# A nanobody against a RelE/ParE family toxin

The starting design is a nanobody (VHH) that sits across an N-terminal strand and neighbouring helices of a type II toxin-antitoxin system RelE/ParE family toxin from Sphingobacteriaceae. All structures and outcomes here come from computation and interface scoring, not from experiment.

Target: MAKRRLVISRSAYLDIDRIVEFNNTRNQSDTYSKKIIKGLFSYFNVLIVNPNIGIKTNDPKVLLLVWDLFYILYEVSNNLIIILSIYHQKENLKR

Starting design: QVQLQESGGGLVQPGGSLRLSCAASGRTFSIIAMSWFRQAPGKEREFVAVAYKIGGFTFYADSVQGRFTVSRDDAKNTVYLQMNSLKPEDTAVYYCAIQDLDSEEDTFDYWGQGTQVTVSS

Predicted structure:
């Protein structure tokens, strides 16, 4: 059986850049943002093993994983886990 | 258009090593991820390794973990796959695939033509 592979969407990649830039500027250090990136990618590995651990959203294809102070939206298909977006819990989601 | 050129395949004895390269050309200003896949005769294409730009993180299939190392040279838009301790089971056509920041797709959009790796006595 082939494992699902993880794909980080363009939007999620840019979300990580935004989070990193915000924290580096606020803290005048990259120490915390390095911890955030390490934690995110550790939990991406958890999704490969347990793809359905997220909470269902109003979109039946989209799951929500809460990690630390972050929300991770992702989609599971037969061959892929796609990370759709990442945002801090204090960010206002408007759709 | 983006073109991917794999190289470095060949015939090698069991226990030997090979280094594959994949160079991206065309409009390749920011490559988010580069991946290696392989396809043995009569089998489906399977994931081997991926290297992400952000964080420098890599992921490997279980079958190659500890033997293969993926790395990037972003100045050359090139990804490498160092394959050590090669086994006959590693015999396949190896493909690279990329996810480019300028792509409108959220998955890998571009695939190479493949390079043959044969591990045989």
């Amino acid at each position: 059986m082939a494992k699902r592979r993880l794909v980080i969407s363009r939007s999620a990649y840019l979300d990580i850049d935004r989070i990193v830039e915000f924290n580096n500027t606020r803290n005048q250090s990259d120490t915390y943002s390095k911890k955030i990136i390490k934690g995110l990618f550790s939990y991406f590995n958890v999704l490969i093993v347990n793809p359905n651990i997220g909470i269902k959203t109003n979109d039946p294809k989209v799951l929500l994983l809460v990690w630390d102070l972050f929300y991770i939206l992702y989609e599971v298909s037969n061959n892929l886990i796609i990370i759709l977006s990442i945002y801090h819990q204090k960010e206002n989601l408007k759709r | 258009q983006v073109q991917l050129q794999e190289s470095g395949g060949g015939l090698v004895q069991p226990g030997g090593s090979l280094r594959l390269s994949c160079a991206a050309s065309g409009r390749t200003f920011s490559i988010i991820a580069m991946s290696w896949f392989r396809q043995a005769p009569g089998k489906e294409r399977e994931f081997v390794a991926v290297a992400y730009k952000i964080g420098g993180f890599t992921f490997y299939a279980d079958s190659v973990q500890g033997r293969f190392t993926v790395s990037r040279d972003d100045a050359k838009n090139t990804v490498y796959l160092q394959m050590n301790s090669l086994k006959p089971e590693d015999t396949a056509v190896y493909y690279c695939a990329i996810q480019d920041l300028d792509s409108e797709e959220d998955t890998f959009d571009y695939w190479g033509q493949g390079t043959q790796v044969t591990v045989s006595s």

Numbering is sequential along each chain and follows no antibody scheme. Binder Y52 (CDR2) and Q99 (CDR3) hydrogen-bond to the strand backbone at target L6 and I8, respectively. On the helices, binder I32 (CDR1), I54 and F57 (CDR2) together cover target Y13, I16 and F41, while binder L101 (CDR3) lies against target R10 and L14. In the framework, F47 rests on target R5, and D62 forms a salt bridge with target K3.

## The helical face and CDR3

The first candidate has F to L at position 57 and S to A at position 103. Binder F57 packs against target F41, while S103 only grazes target R10. The candidate is expected to be a weaker binder than the start. It cannot be placed reliably, so a loss of ring-to-ring packing is only a possible reason.

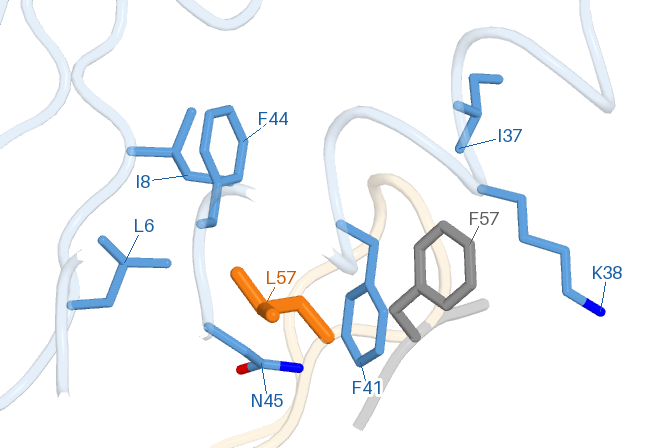
F to L at position 57 near target L6, F41 and F44, with the old side chain gray, the new one orange and target residues blue. These views use one predicted model apiece and draw its polar contacts as dashes; the text counts only contacts that most of the models share.

Next come L to E at position 101 and T to V at position 107. Binder L101 covers target R10 and L14 and bonds to R10 through its backbone; T107 has no lasting contact. The pair is inferior by the score. Its pose is uncertain, but a carboxylate may be a poor neighbour for the nonpolar target L14.

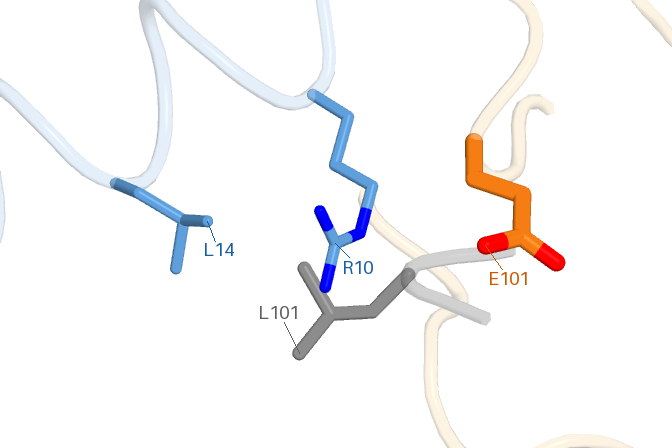
L to E at position 101, laid onto the earlier pose beside target R10 and L14.

S to D at position 103 and T to L at position 107 alter a serine that skims target R10 and a threonine without a steady partner. A weaker binder is expected. With no dependable pose, contacts cannot explain why.

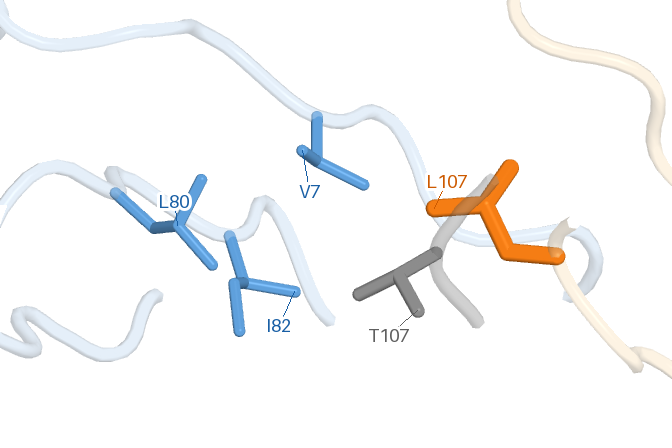
T to L at position 107, near target V7, L80 and I82.

D to G at position 106 accompanies F to L at position 108. The aspartate rests on target S9, and the phenylalanine brushes target R5. By the score this candidate is level with the start, which remains the running best. Both new residues make only faint contact. Binder E105 now packs against target S9, perhaps compensating, and L101 trades packing on target R10 for Y13.

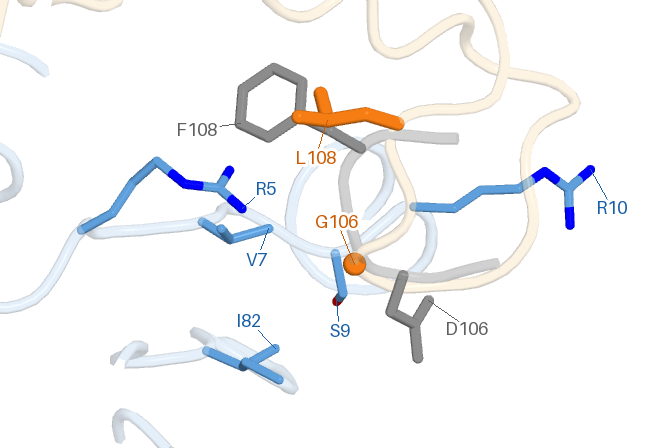
D to G at position 106 and F to L at position 108, with target R5, V7 and S9.

Another candidate combines F to D at position 57, the ring against target F41, with S to V at position 103, at the fringe of target R10. It is inferior by the score. No reliable placement emerges, though burying a charge against an aromatic patch would plausibly be costly.

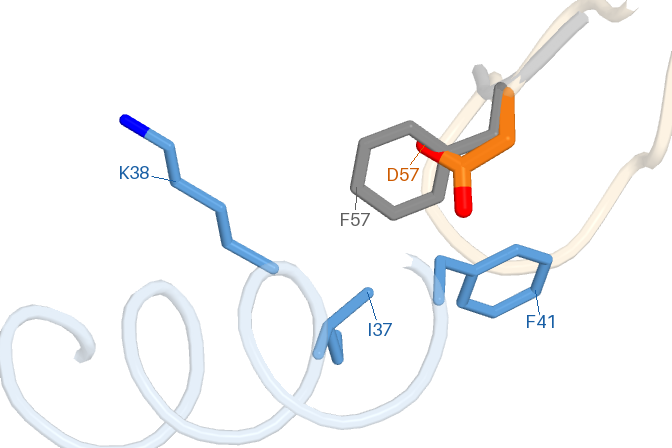
F to D at position 57, laid onto the earlier pose near target I37, K38 and F41.

## The N-terminal strand and its surroundings

S to N at position 35 comes with F to Q at position 59. Binder S35 has no steady contact, and F59 just reaches target N45. This candidate is expected to be a stronger binder and becomes the running best. Binder Q59 hydrogen-bonds to the backbone of target R4 and L6 and packs against R5 and L6. Binder F108 settles on target R5, while Y52 loses its bond to target L6 and L101 its packing on target R10. An amide suits exposed backbone, which may explain the gain, although N35, still without a steady contact, could help indirectly.

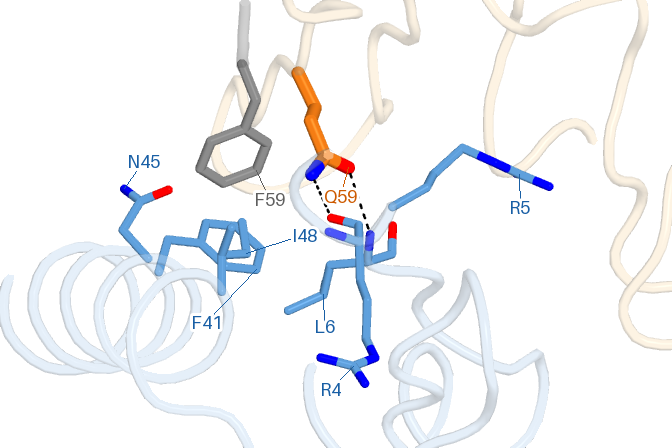
F to Q at position 59, with target R4, R5, L6 and N45.

On this new background, G to Q at position 55 joins F to L at position 57. The glycine lightly touches target I37 and F41, and the ring now lies on target L6 and F41. The result is far inferior by the score. The pose is unresolved; crowding at 55 and reduced packing at 57 are both plausible.

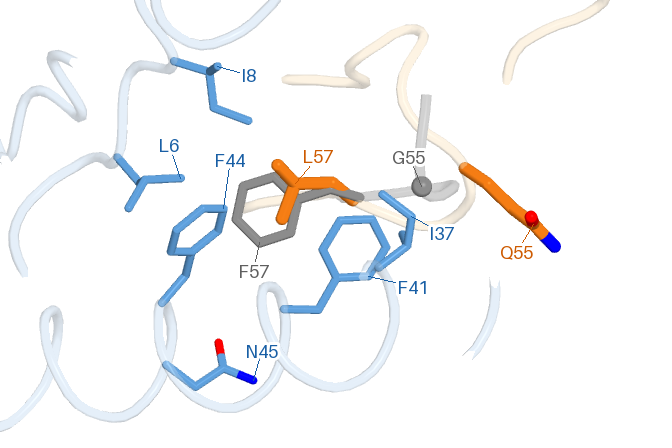
G to Q at position 55 and F to L at position 57, near target L6, I37 and F41.

The next substitutions are I to F at position 32, which lies against target R10 and Y13, and D to E at position 109, which has no regular partner. The candidate is superior by the score, and both are carried forward. Binder F32 keeps the same neighbours, and E109 forms a salt bridge with target R5. Binder F108 leaves that arginine, and F57 gains target F44. Glutamate's extra methylene probably supplies the reach, and the ring may cover target Y13 better, but their shares cannot be separated.

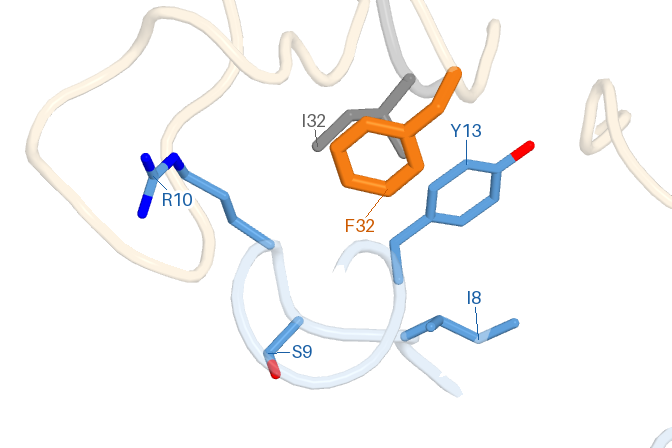
I to F at position 32, beside target S9, R10 and Y13.

## CDR3 where the strand meets the helix

Q to E at position 99 is paired with D to Q at position 100. Binder Q99 bonds to the backbone of target I8, and D100 grazes target R10. A much weaker binder is expected. E99 exchanges the backbone bond for a salt bridge with target R5, and Q100 holds no contact. Binder Y52 regains its bond to target L6, but contacts with target K3, F44 and I48 are lost. Another acid at R5 apparently cannot replace an amide, which can donate a hydrogen bond.

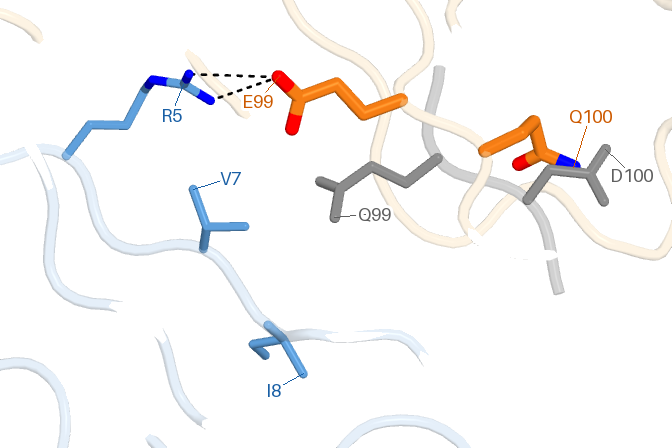
Q to E at position 99 and D to Q at position 100, with target R5, V7 and I8.

L to G at position 101 and S to D at position 103 replace residues whose backbones both bond to target R10; the leucine also covers target L14. By the score, this candidate is far inferior. Both new residues hardly meet the target, and binder F32, I54 and F57 lose contacts too. Removing the leucine may both uncover target L14 and loosen the loop, although the aspartate could contribute.

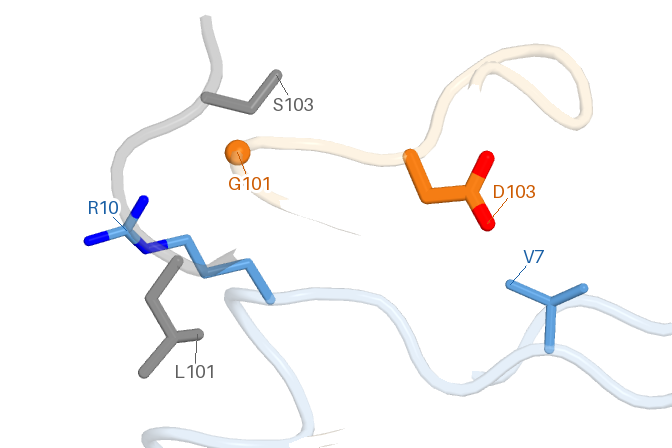
L to G at position 101 and S to D at position 103 near target V7 and R10, with the old binder laid onto the new pose.

K to R at position 53 comes with D to K at position 106. Binder K53 skims target Y13. D106 by now packs against target S9, shares a backbone hydrogen bond with target R10 and bonds to target S11. The candidate is expected to be a weaker binder. R53 stays marginal, K106 makes only glancing contacts, and Q59 loses target I48. The likely cost is the bonding at the start of the helix, a site that generally suits a short acid better than lysine.

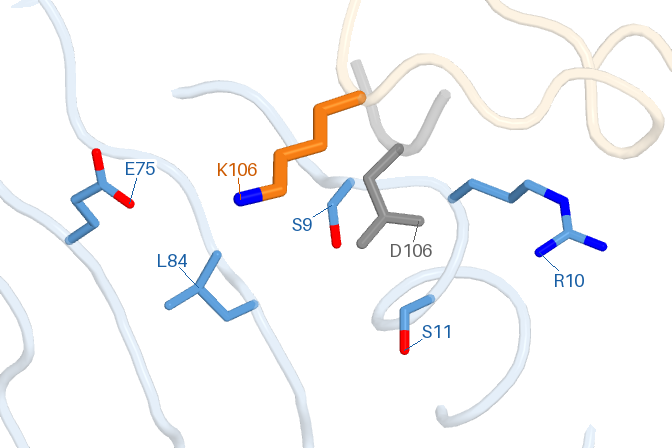
D to K at position 106, with target S9, R10 and S11.

## CDR2 and CDR3 around the helices

I to L at position 54 accompanies S to Y at position 103. Binder I54 packs against target Y13 and I37 and bonds to Y13 through its backbone; S103 bonds likewise to target R10. This pair is inferior by the score. L54 contacts target I16 and I37, Y103 lies on target L84, and both hydrogen bonds disappear. Isoleucine's branching may fit better beside Y13, though either change could be responsible.

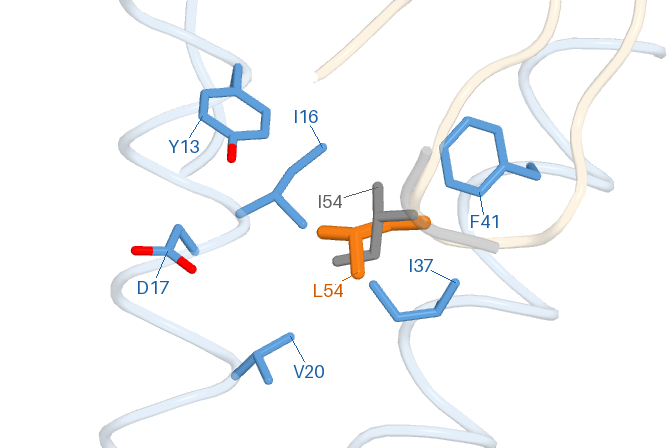
I to L at position 54, among target Y13, I16 and I37.

G to S at position 55 and T to S at position 107 change a glycine just touching target I37 and F41 and a threonine now resting on target V7 and S9. The expectation is a weaker binder. S55 gains packing on target F41, but S107 has no steady contact, binder Q99 loses its bond to target I8, and packing on target F44 and I48 lapses. Threonine's methyl group may help seat CDR3 on the strand.

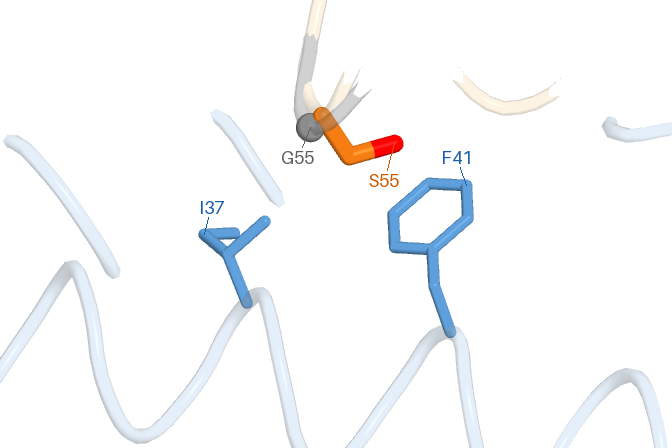
G to S at position 55, facing target I37 and F41.

K to R at position 53 returns, now with F to K at position 108. The old lysine brushes target Y13, and the phenylalanine has no persistent contact. Superior by the score, this candidate becomes the running best. Neither new residue adds a contact, but binder D106 gains a bond to the backbone of target S11. An indirect adjustment of CDR3 is possible; the direct contacts do not explain the gain.

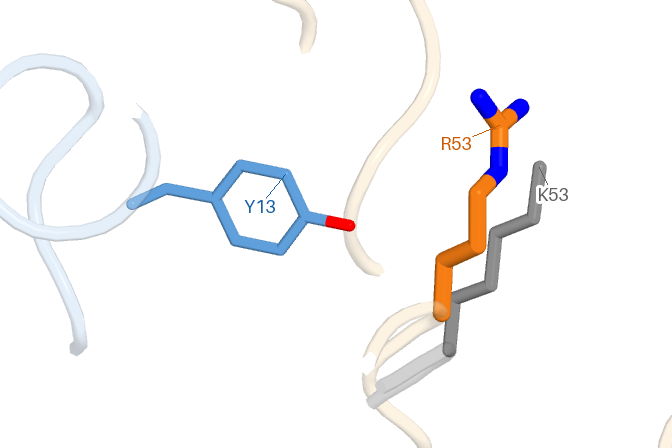
K to R at position 53, beside target Y13.

## The aromatic patch and the strand edge

F to L at position 57 is combined with T to S at position 107. The ring spans target L6, F41 and F44, and the threonine covers target V7 and S9. This candidate is expected to be a much weaker binder. L57 meets target I37 and F41, while S107 retains only slight contact. Binder Y52 gains target F41 but loses its bond to target I8, and Q59 loses target R4 and R5. The smaller side chains may let the binder slip along the strand.

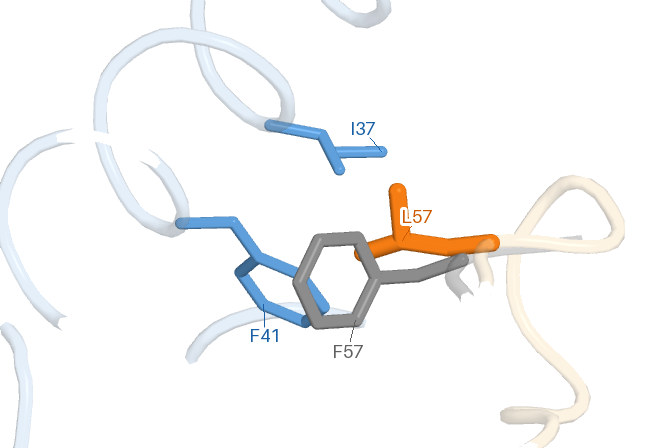
F to L at position 57 near target I37 and F41, with the old binder laid onto the new pose.

Y to R at position 52 comes with G to L at position 55. The tyrosine packs against target I8 and bonds to its backbone, and the glycine skirts target I37 and F41. The candidate is far inferior by the score. No trustworthy pose results; charge and bulk may both be hard to accommodate on this nonpolar surface.

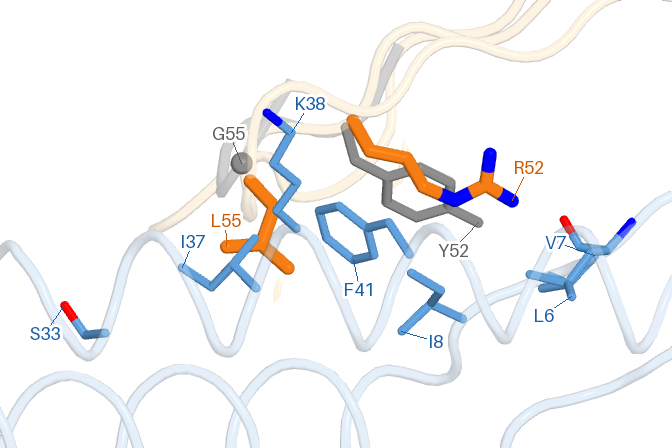
Y to R at position 52 and G to L at position 55, laid onto the earlier pose near target I8, I37 and F41.

Next are I to T at position 54 and Q to E at position 59. Binder I54 nestles among target Y13, I16 and I37, while Q59 bonds to the backbone of target R4 and L6. A far weaker binder is expected. Its placement is uncertain, but threonine offers less nonpolar surface and glutamate lacks the amide donor, and either could matter.

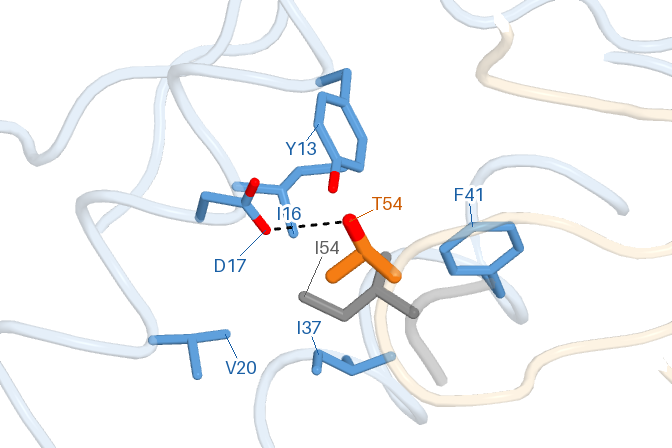
I to T at position 54, among target Y13, I16 and I37.

R to K at position 53 and Q to F at position 59 restore two starting residues. The arginine grazes target Y13; the glutamine, besides its backbone bonds, touches target R5 and I48. The candidate is comparable by the score, and the running best stays. F59 spreads over target L6, F41, F44, N45 and I48, while binder F57 gives up L6 and F44. In this background, broad packing appears to offset the lost hydrogen bonds.

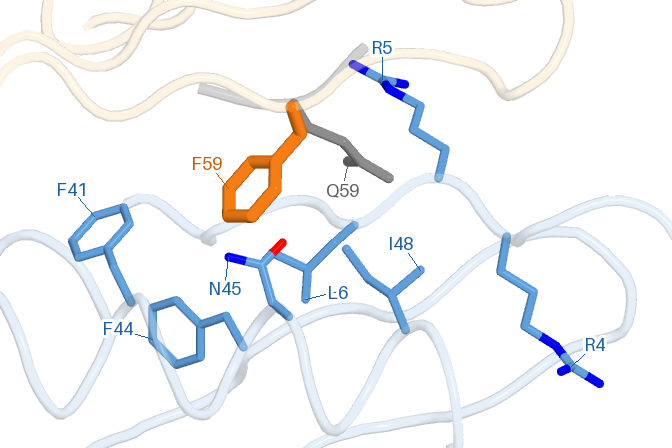
Q to F at position 59, with target L6, F41, F44, N45 and I48.

F to L at position 57 is now paired with D to N at position 106. Binder F57 covers target L6, F41 and F44, and D106 engages target S9 through S11, including a salt bridge with R10. By the score, the candidate is far inferior. No pose is reliable enough to inspect, but losing both the ring and the charge could weaken two separate anchors.

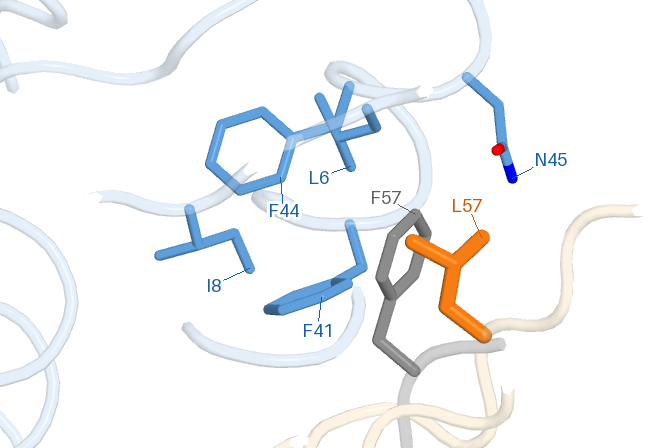
F to L at position 57, near target L6, F41 and F44.

## The whole interface

The best design overall carries I to F at position 32, S to N at position 35, K to R at position 53, F to Q at position 59, F to K at position 108 and D to E at position 109. It is expected to be a much stronger binder than the start, and its interface is predicted with moderate confidence.

Final design: QVQLQESGGGLVQPGGSLRLSCAASGRTFSIFAMNWFRQAPGKEREFVAVAYRIGGFTQYADSVQGRFTVSRDDAKNTVYLQMNSLKPEDTAVYYCAIQDLDSEEDTKEYWGQGTQVTVSS

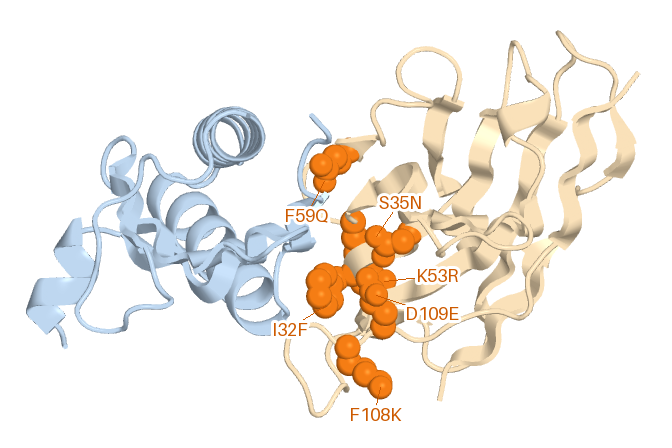
The final complex, with the target pale blue, the binder pale orange and side chains that differ from the start as orange spheres.

On the helical face, the predictions favor well-shaped nonpolar side chains: binder F32 and I54 around target Y13, an aromatic ring at 57 against target F41 and F44, and L101 on target L14. Along the strand, they favor neutral hydrogen-bonding groups at binder Y52, Q99 and Q59, with T107 packing alongside, although phenylalanine appears a workable alternative at 59. Acids are favored where they reach basic residues: binder D62 at target K3, D106 at target R10, and E109 at target R5, which binder N35, F37 and F47 also surround.

Because substitutions come in pairs, each single preference is an inference. With that caution, the predictions favor keeping glycine at binder position 55 and serine at 103, and avoiding leucine or aspartate at 57, charge at 52, 59, 99 or 101, a smaller side chain at 54, 101 or 107, and loss of the acid at 106 once it engages the start of the helix.